# Designing a Minibinder for a HAD Family Phosphatase: A Worked Example

The surface covered in this example is built mainly from helices. One stretch of helix offers a strip of small and greasy side chains flanked by charged and polar ones, and a second region adds a few more nonpolar contacts with acidic and basic residues close by. A binder for such a surface has to fill the greasy strip and also live with the charges around it. The target is a HAD family phosphatase from Actinomycetes, and the sequence shown may be one domain of the full protein.

Target sequence: MSQAGSTAGTWVPTIDEGVEALILDFDGTLADTRRGHEESLRAALDPYGVDLDPSWYARHIGLSIHDLLAKLPGGQALPRDEIVQRSRAHLLAAVHTITPVPCVVELLRQARRAGLPCAVASGASRLLVNPGLHALGLRDAFVAVVTREDVTHGKPNPELFLTAARHLGVSPGRCLAVDDAPDGIASARAAGTRVITVIDGHLATAHEEAMTARRRRLRGA

The binder is a minibinder of 64 residues, whose first two helices supply most of the contacts.

Starting binder sequence: MAGMSKEEFKKALLEEKEDEIEKAKREGGDIEYTVKEFRLFLKVLAKYLPREKYEDVFKELLEE

Computed backbone of the complex, before any changes:
């Protein structure tokens, strides 16, 4: 029988004994929502005859939808606020199509087996996050779900992660935070949590983080 | 929707509306415009969801 696992090259860390809680971002971390966000924007643009090039979208995925539309070729002529609301509605209606990120779900499973309380800390609205958690069958795994509505300041401000740690009753330094976006990583570090990153659907080792940072410097130079 | 009862879903929509209005107040934004934008979101969302199941929710949320 083959010893090759389905996750060859993907590593899920053993949760260190000093970790007493797990705090997860949602979009791009617990849930793969990229396709949903892209298809929802494409659907919102379709009535205006504007094509959303997949490569262009991928290069701009870090922007808010408002900023992305402002940069879209021909975007100045579009009713951007209307497109945003249409995209938002489509995304919520299609929330059942999101998929879990397997390595993050395995980490969550590991934390729960160890008896650790778990929370979500997301810059997204609870209007998306709660139905998304239900669609993934994961809502009951979390003691707290902290979203945009629960804080004054979004990522990279530490408030979301600090709020989650407070709800869990665990000091930030004993929480393990997981996020995939630079602003979320900065937020978690500013809160004083331990941090693991998600890169292309995989939990990042120290080596993989170094290689990613090196690639970014070479491109940006 | 997505494992939420109709009552839970309606509550979530009302909470989002309230939060968007409160954010607009904090940031000095146009409250009337914010309400108009949220109504558009609801109208579009209602078109994407099973009408038989959710028509009463959206009728209530969009009526006075």
């Amino acid at each position: 029988m083959s010893q090759a696992g389905s996750t060859a090259g993907t590593w899920v860390p053993t949760i260190d004994e000093g970790v007493e809680a797990l705090i997860l971002d949602f979009d791009g971390t617990l849930a793969d929502t990229r396709r949903g966000h892209e298809e929802s924007l494409r659907a919102a643009l379709d009535p205006y005859g504007v094509d959303l090039d997949p490569s262009w979208y991928a290069r701009h995925i870090g922007l808010s939808i408002h900023d992305l539309l402002a940069k879209l070729p021909g975007g100045q002529a579009l009713p951007r606020d209307e497109i945003v609301q249409r995209s938002r509605a489509h995304l919520l209606a299609a929330v059942h199509t999101i998929t879990p990120v397997p390595c993050v779900v395995e980490l969550l499973r590991q934390a729960r087996r160890a008896g650790l309380p778990c929370a979500v800390a997301s810059g997204a609205s609870r209007l998306l996050v709660n139905p998304g958690l239900h669609a993934l069958g994961l809502r009951d795994a979390f003691v707290a779900v902290v979203t945009r509505e629960d804080v004054t300041h979004g990522k990279p401000n530490p408030e979301l992660f600090l709020t989650a740690a407070r709800h869990l009753g665990v000091s930030p330094g004993r929480c393990l935070a997981v996020d995939d976006a630079p602003d979320g990583i900065a937020s978690a570090r500013a809160a004083g949590t331990r941090v693991i990153t998600v890169i292309d659907g995989h939990l990042a080792t120290a080596h993989e983080e170094a290689m990613t940072a090196r690639r970014r410097r070479l491109r940006g130079a | 929707m997505a494992g939420m009862s109709k009552e839970e879903f309606k509550k979530a929509l009302l909470e989002e509306k309230e939060d968007e209005i409160e954010k607009a107040k904090r940031e000095g934004g146009d409250i009337e415009y914010t309400v108009k934008e949220f109504r558009l979101f609801l109208k579009v969302l209602a078109k994407y969801l099973p009408r038989e199941k959710y028509e009463d929710v959206f009728k209530e949320l969009l009526e006075e």

Both the structures and the verdicts on binding described here were computed by structure prediction; none was measured in a laboratory.

In the starting model, the binder's helix 2 lay along the target's greasy strip. Binder residue L45 touched the target's A89, L92 and A93, Y48 touched H90 and A93, and F41 spanned Q85, R88, A89 and L127. On the binder's helix 1, F9 met the target's L92 and L13 met L127. The same helix carried several acidic residues: E16 and E20 paired with the target's R88, and D19 paired with R126, although E16 and D19 also sat near the target's acidic E149. Each round below applied one or more edits to the parent sequence, meaning the best design up to that point.

1. Round 1 made three edits together: E16I, L40Q and F41L. The combination was predicted to be strongly unfavorable for binding, so the parent sequence stayed as it was. In the parent, binder residue E16 on helix 1 formed salt bridges with the target's R88 and R148, while L40 and F41 on helix 2 rested against E82, Q85, R88, A89 and L127. In the variant the whole binder was modelled in a different position. I16 now met the target's L92 and P131, Q40 had no steady partner, and L41 kept only L127. A plausible contributor is that leucine, smaller than phenylalanine, filled less of the space at position 41. Because the pose moved and three edits came together, the loss cannot be assigned to any one of them.

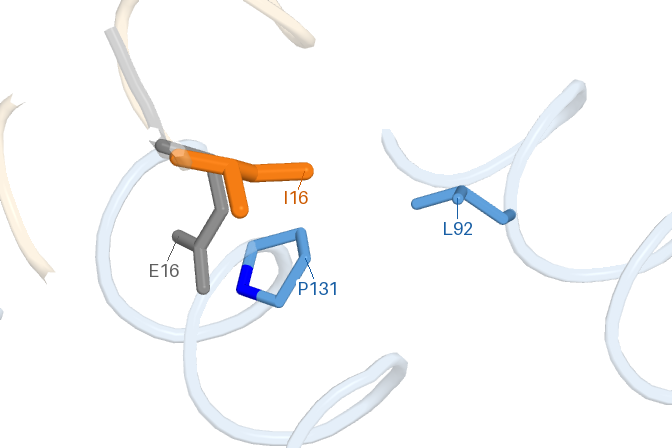
Close-up of E16I, with the old binder laid onto the new pose: the old side chain is gray, the new one orange, and the target's L92 and P131 blue. The close-ups each come from a single predicted structure, whose polar contacts are dashed; the text follows the consensus of the predictions, so the two can differ.

2. Round 2 made a single edit, D19H, on helix 1. After D19H, the binder was predicted to show a plain gain in affinity over the parent sequence, and the edit was carried forward. The original aspartate had a salt bridge with the target's R126 but also sat close to E149, which carries the same negative charge. The histidine gave up the salt bridge. In its place, its side chain hydrogen-bonded to the backbone of the target's R148 and V151 and lay against R148 and E149. The likely reason is that removing a negative charge from beside E149 was worth more than the lost pairing with R126. A few contacts elsewhere also shifted, including those of F9 and A12 with L127, so the local change may not be the whole story.

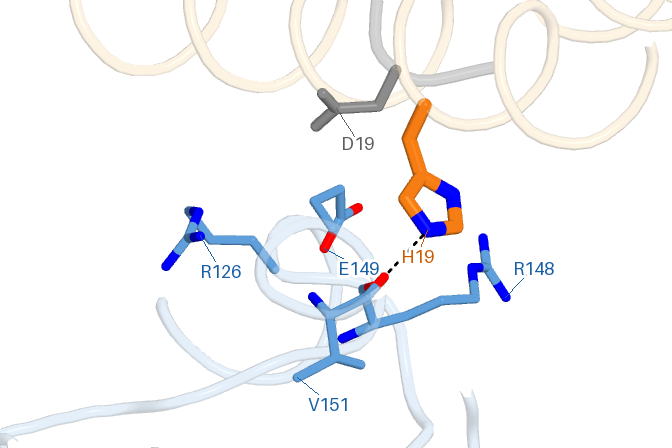
Close-up of D19H, with the target's R126, R148, E149 and V151.

3. Round 3 made the edit Y48L, near the end of helix 2. Tested against the parent sequence, which now contained H19, it was predicted to come out plainly ahead, and L48 joined the parent. The tyrosine had rested on the target's A89, H90 and A93, and the leucine rested on the same three residues. The contact list at this position therefore does not explain the gain. One inference is that a purely nonpolar side chain suits a patch containing two alanines better than one carrying a hydroxyl group. Small rearrangements at the binder's M1, A2, F9, A12 and E16 accompanied the edit, and their share in the result is unknown.

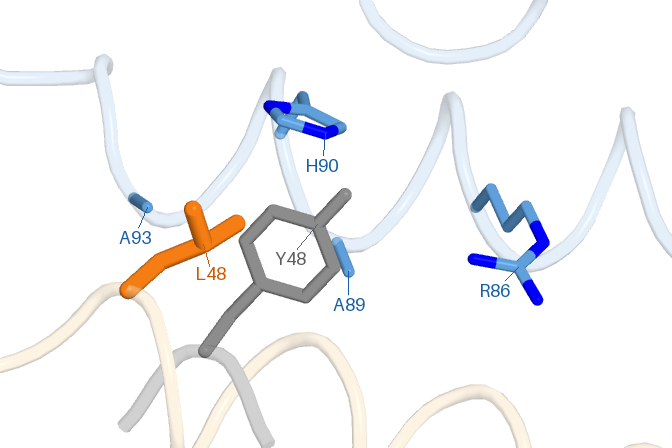
Close-up of Y48L, with the target's R86, A89, H90 and A93.

4. Round 4 combined M4V, Y33D and E37K. With all three in the sequence, affinity was predicted to be essentially unchanged, and none was adopted. The parent's Y33 hydrogen-bonded to the target's D81, and E37 touched D81 and Q85. After the edits, D33 placed a negative charge near the negative D81, while K37 formed a salt bridge with that same residue. V4, in the loop before helix 1, kept the methionine's contacts with P131 and H134 and added N130. The charge changes at 33 and 37 pull in opposite directions, so they may have cancelled, or each may have mattered little. The combined result cannot tell these apart.

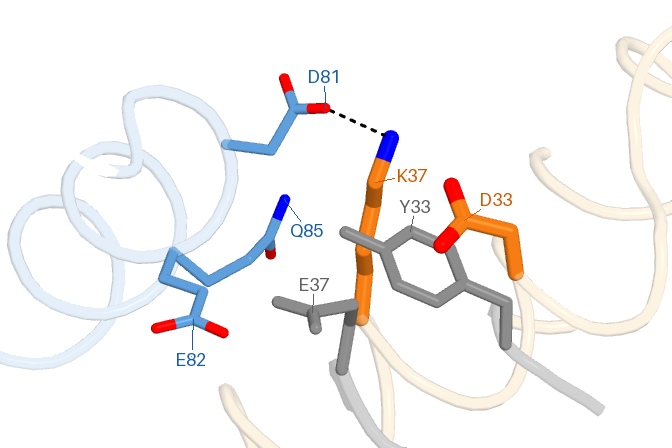
Close-up of E37K and Y33D, with the target's D81, E82 and Q85.

5. Round 5 combined F41Y, L45M and L49M, all on the side of the binder facing the greasy strip. The triple variant's predicted binding fell far below that of the parent sequence, which was retained. Y41 kept the target's R88, A89 and L127 but lost Q85. M45 kept A89 and L92 but lost A93, and M49 kept A93 while adding L92. These are modest changes beside so large a predicted drop, and the contacts alone do not account for it. The hydroxyl group that tyrosine brings to a largely nonpolar neighborhood may have contributed, but the three edits were not separated.

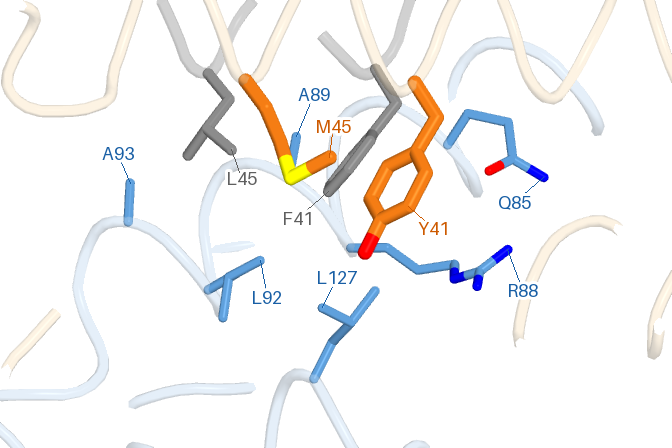
Close-up of F41Y and L45M, with the target's Q85, R88, A89, L92, A93 and L127.

6. Round 6 tested E16F alone. This edit was predicted to be neutral for binding, and E16 remained in the parent. The glutamate had salt bridges with the target's R88 and R148 and touched L127, but it also sat near the like-charged E149. The phenylalanine lost both salt bridges and instead lay against R88, S125 and L127. The level result suggests that the ring's contacts, together with the removal of a negative charge near E149, roughly made up for the lost charge pairing.

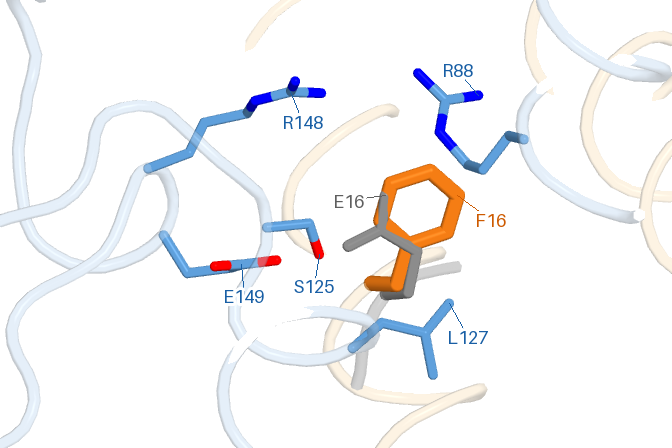
Close-up of E16F, with the target's R88, S125, L127, R148 and E149.

7. Round 7 tested L40F, on helix 2. After L40F, the binder was predicted to show affinity on a par with the parent sequence, and the edit was not taken up. In the current parent, L40 touched only the target's E82. The larger phenylalanine reached E82, Q85 and R86. More contact did not translate into a predicted gain here, perhaps because these neighbors are polar or charged and offer little to a greasy ring.

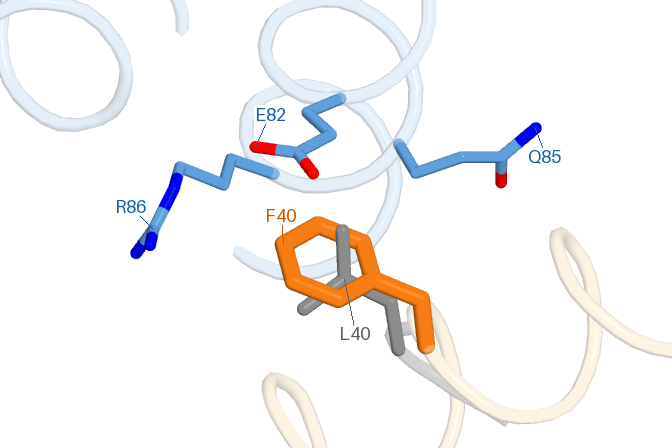
Close-up of L40F, with the target's E82, Q85 and R86.

8. Round 8 tested F9I, on helix 1. When tested, the edit was predicted to come out plainly behind the parent sequence, so F9 was kept. The phenylalanine had rested on the target's L92, and the isoleucine made no steady contact with the target at all. The simplest inference is that the smaller side chain did not fill the space next to L92. The binder's A2 also lost its contact with P131, while E16 gained a hydrogen bond to S125.

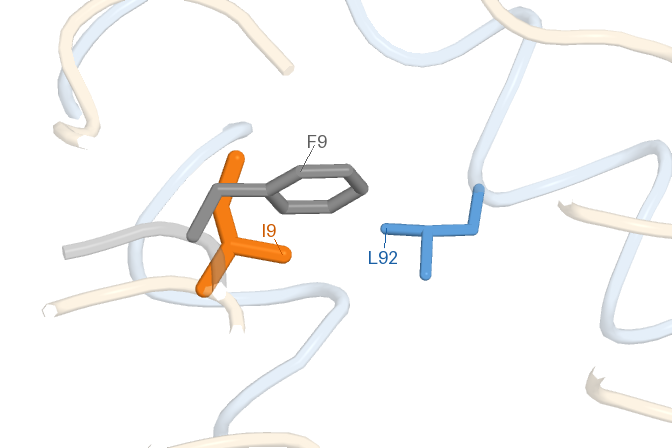
Close-up of F9I, with the target's L92.

9. Round 9 combined M1L, E16Q and L40F. With these edits in the sequence, affinity was predicted to be plainly higher, and all three were carried forward. L1 kept the methionine's contact with the target's L92 and added V95. Q16 gave up the salt bridges with R88 and R148, kept L127, and formed a hydrogen bond with E149. F40 again reached E82, Q85 and R86. A reasonable inference is that the uncharged glutamine turned an uneasy neighbor, E149, into a partner. L40F had been level when tested alone, so the gain probably came from M1L, E16Q or the combination, but no round separated them.

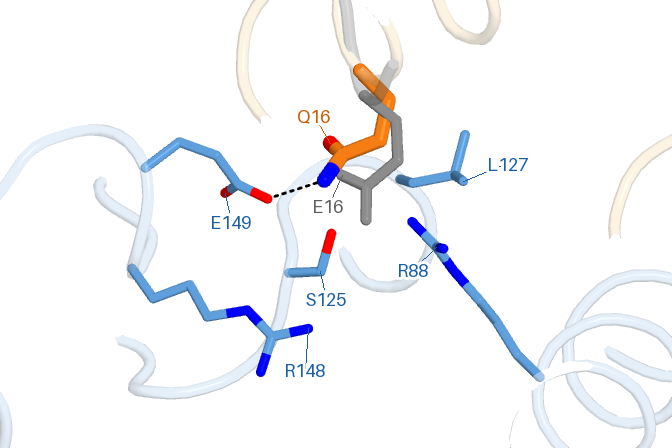
Close-up of E16Q, with the target's R88, S125, L127, R148 and E149.

10. Round 10 tested L13Y, on helix 1, in the parent that now carried L1, Q16 and F40. The L13Y variant's predicted binding fell far short of the parent sequence, and L13 stayed. Both the leucine and the tyrosine touched the target's L127, so the direct contact survived. The losses were elsewhere: L1 no longer met V95, Q16 lost its hydrogen bond with E149, and E20 lost its salt bridge with R88. It may be that the bulkier tyrosine did not fit beside L127 without disturbing the residues around it.

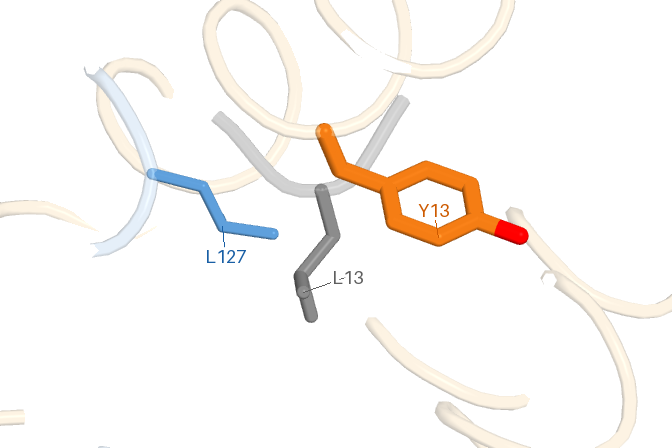
Close-up of L13Y, with the target's L127.

11. Round 11 combined F9M, L45Y and L49I. The combination was predicted to be plainly unfavorable for binding, and the parent sequence was unchanged. M9 lost the phenylalanine's contact with the target's L92. Y45 still met A89, L92 and A93, while I49 kept only a faint contact with A93. L1 also lost V95 and A2 lost A135, though F41 gained L92. The missing contact at position 9 is a likely contributor, since methionine lacks the broad ring of phenylalanine, but the shares of the three edits remain unresolved.

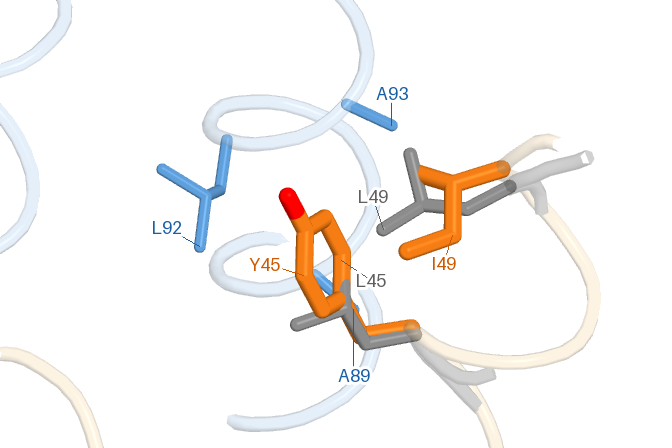
Close-up of L45Y and L49I, with the target's A89, L92 and A93.

12. Round 12 tested Y33D alone, at a position on helix 2. After Y33D, the binder was predicted to show parity in affinity with the parent sequence, and Y33 was kept. The tyrosine's hydrogen bond to the target's D81 disappeared, and the aspartate made no steady contact in its place. The inference is that this hydrogen bond, at the edge of the contact area, contributed little to the predicted binding.

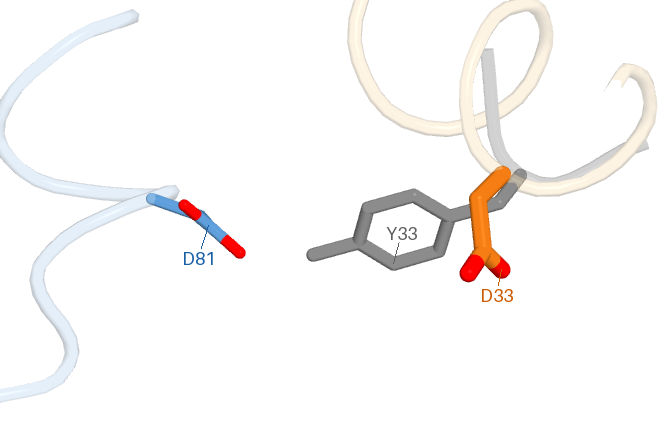
Close-up of Y33D, with the target's D81.

13. Round 13 tested Y33A at the same position. It was predicted to come out level with the parent sequence, which again stayed the same. The alanine, like the aspartate, had no steady contact with the target, although the binder's E37 now touched D81. A small nonpolar residue and a charged one thus gave the same verdict, which suggests that the side chain at position 33 matters little.

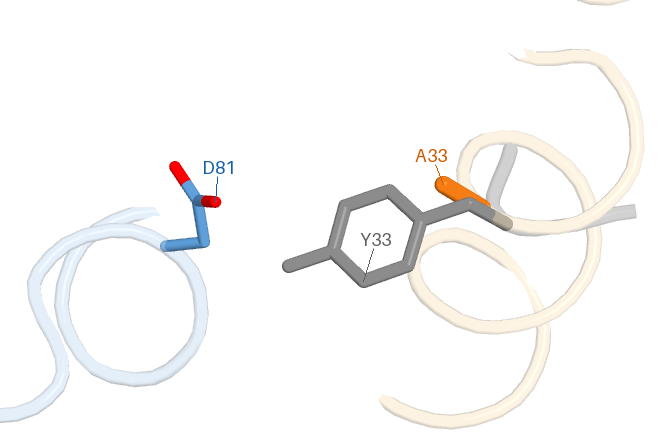
Close-up of Y33A, with the target's D81.

14. Round 14 tested L45K, in the middle of helix 2. With L45K in the sequence, affinity was predicted to be far lower, and L45 was retained. The leucine had touched the target's A89, L92 and A93. For the lysine variant, the model did not settle on a reliable placement of the binder, so no new contacts can be described. A positively charged side chain is poorly suited to a spot surrounded by alanine and leucine, and this probably underlies the loss.

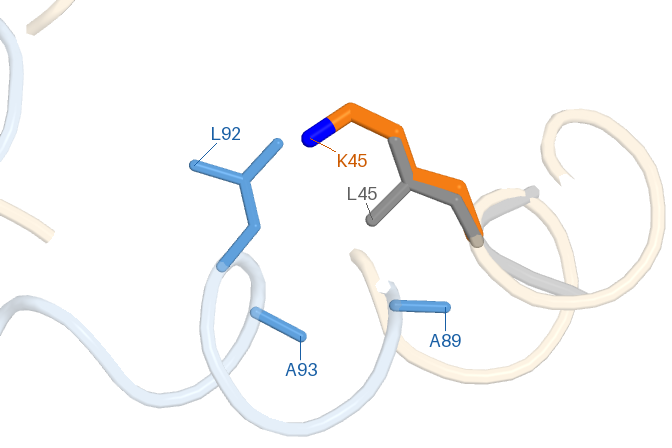
Close-up of L45K, with the variant laid onto the earlier design's pose and the target's A89, L92 and A93.

15. Round 15 combined F9W, L48K and L49F. The variant's predicted binding was plainly weaker than that of the parent sequence, and none of the edits was kept. W9 left the target's L92 for P131. K48 held on to A89, H90 and A93 and added a hydrogen bond to H90, while F49 lost its contact with A93. L1 also lost L92 and V95, and A2 lost A135. The larger tryptophan may not have fitted where phenylalanine did, but the three edits cannot be told apart.

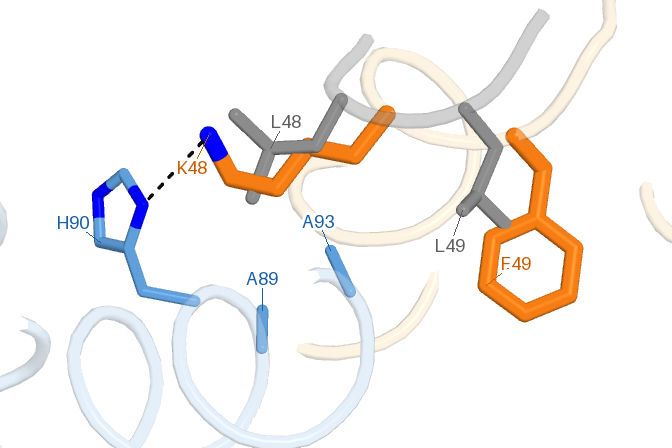
Close-up of L48K and L49F, with the target's A89, H90 and A93.

The best design overall was therefore the parent sequence reached in round 9. It differs from the start by M1L, E16Q, D19H, L40F and Y48L, and was predicted to bind far better than the starting design.

Final binder sequence: LAGMSKEEFKKALLEQKEHEIEKAKREGGDIEYTVKEFRFFLKVLAKLLPREKYEDVFKELLEE

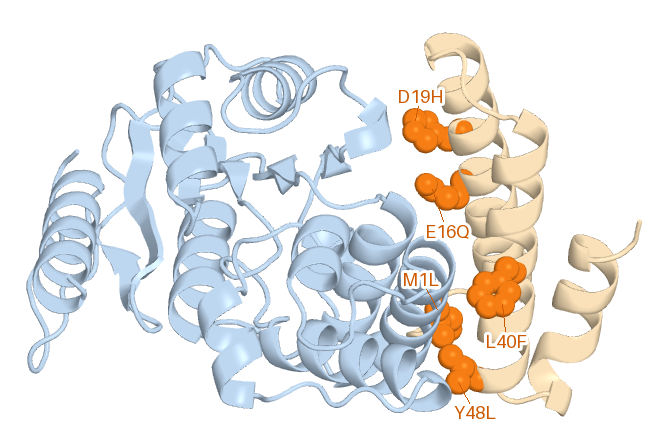
The whole final complex, with the target in pale blue, the binder in pale orange, and the side chains that differ from the start shown as orange spheres.

What does this target want from a binder? The predictions favor a nonpolar core with well-matched shapes. Position 45, facing the target's A89, L92 and A93, favored leucine: lysine alone was predicted to be very harmful, and methionine and tyrosine appeared only in combinations that lost. Position 13, against L127, favored leucine over tyrosine. Position 9 favored phenylalanine, which reached L92; isoleucine alone did worse, and methionine and tryptophan each lost that contact in losing combinations. Phenylalanine also looks the safer choice at position 41, though leucine and tyrosine were tried there only alongside other edits. At position 48, leucine was favored over tyrosine beside A89, H90 and A93. Leucine was kept at position 49, but its alternatives were never tested alone.

Near the target's E149, the predictions favor avoiding negative charge. Histidine was preferred to aspartate at position 19, and glutamine at position 16 belonged to a combination that gained. Position 16 was tolerant, however, since phenylalanine alone matched glutamate. Position 33 accepted tyrosine, aspartate or alanine with no predicted change, and position 40 took leucine or phenylalanine equally well when tested alone. Such edge positions leave room for other design needs, while the greasy center calls for caution: avoid charge at position 45, and do not assume that a substitute which keeps the same contacts will keep the same predicted affinity.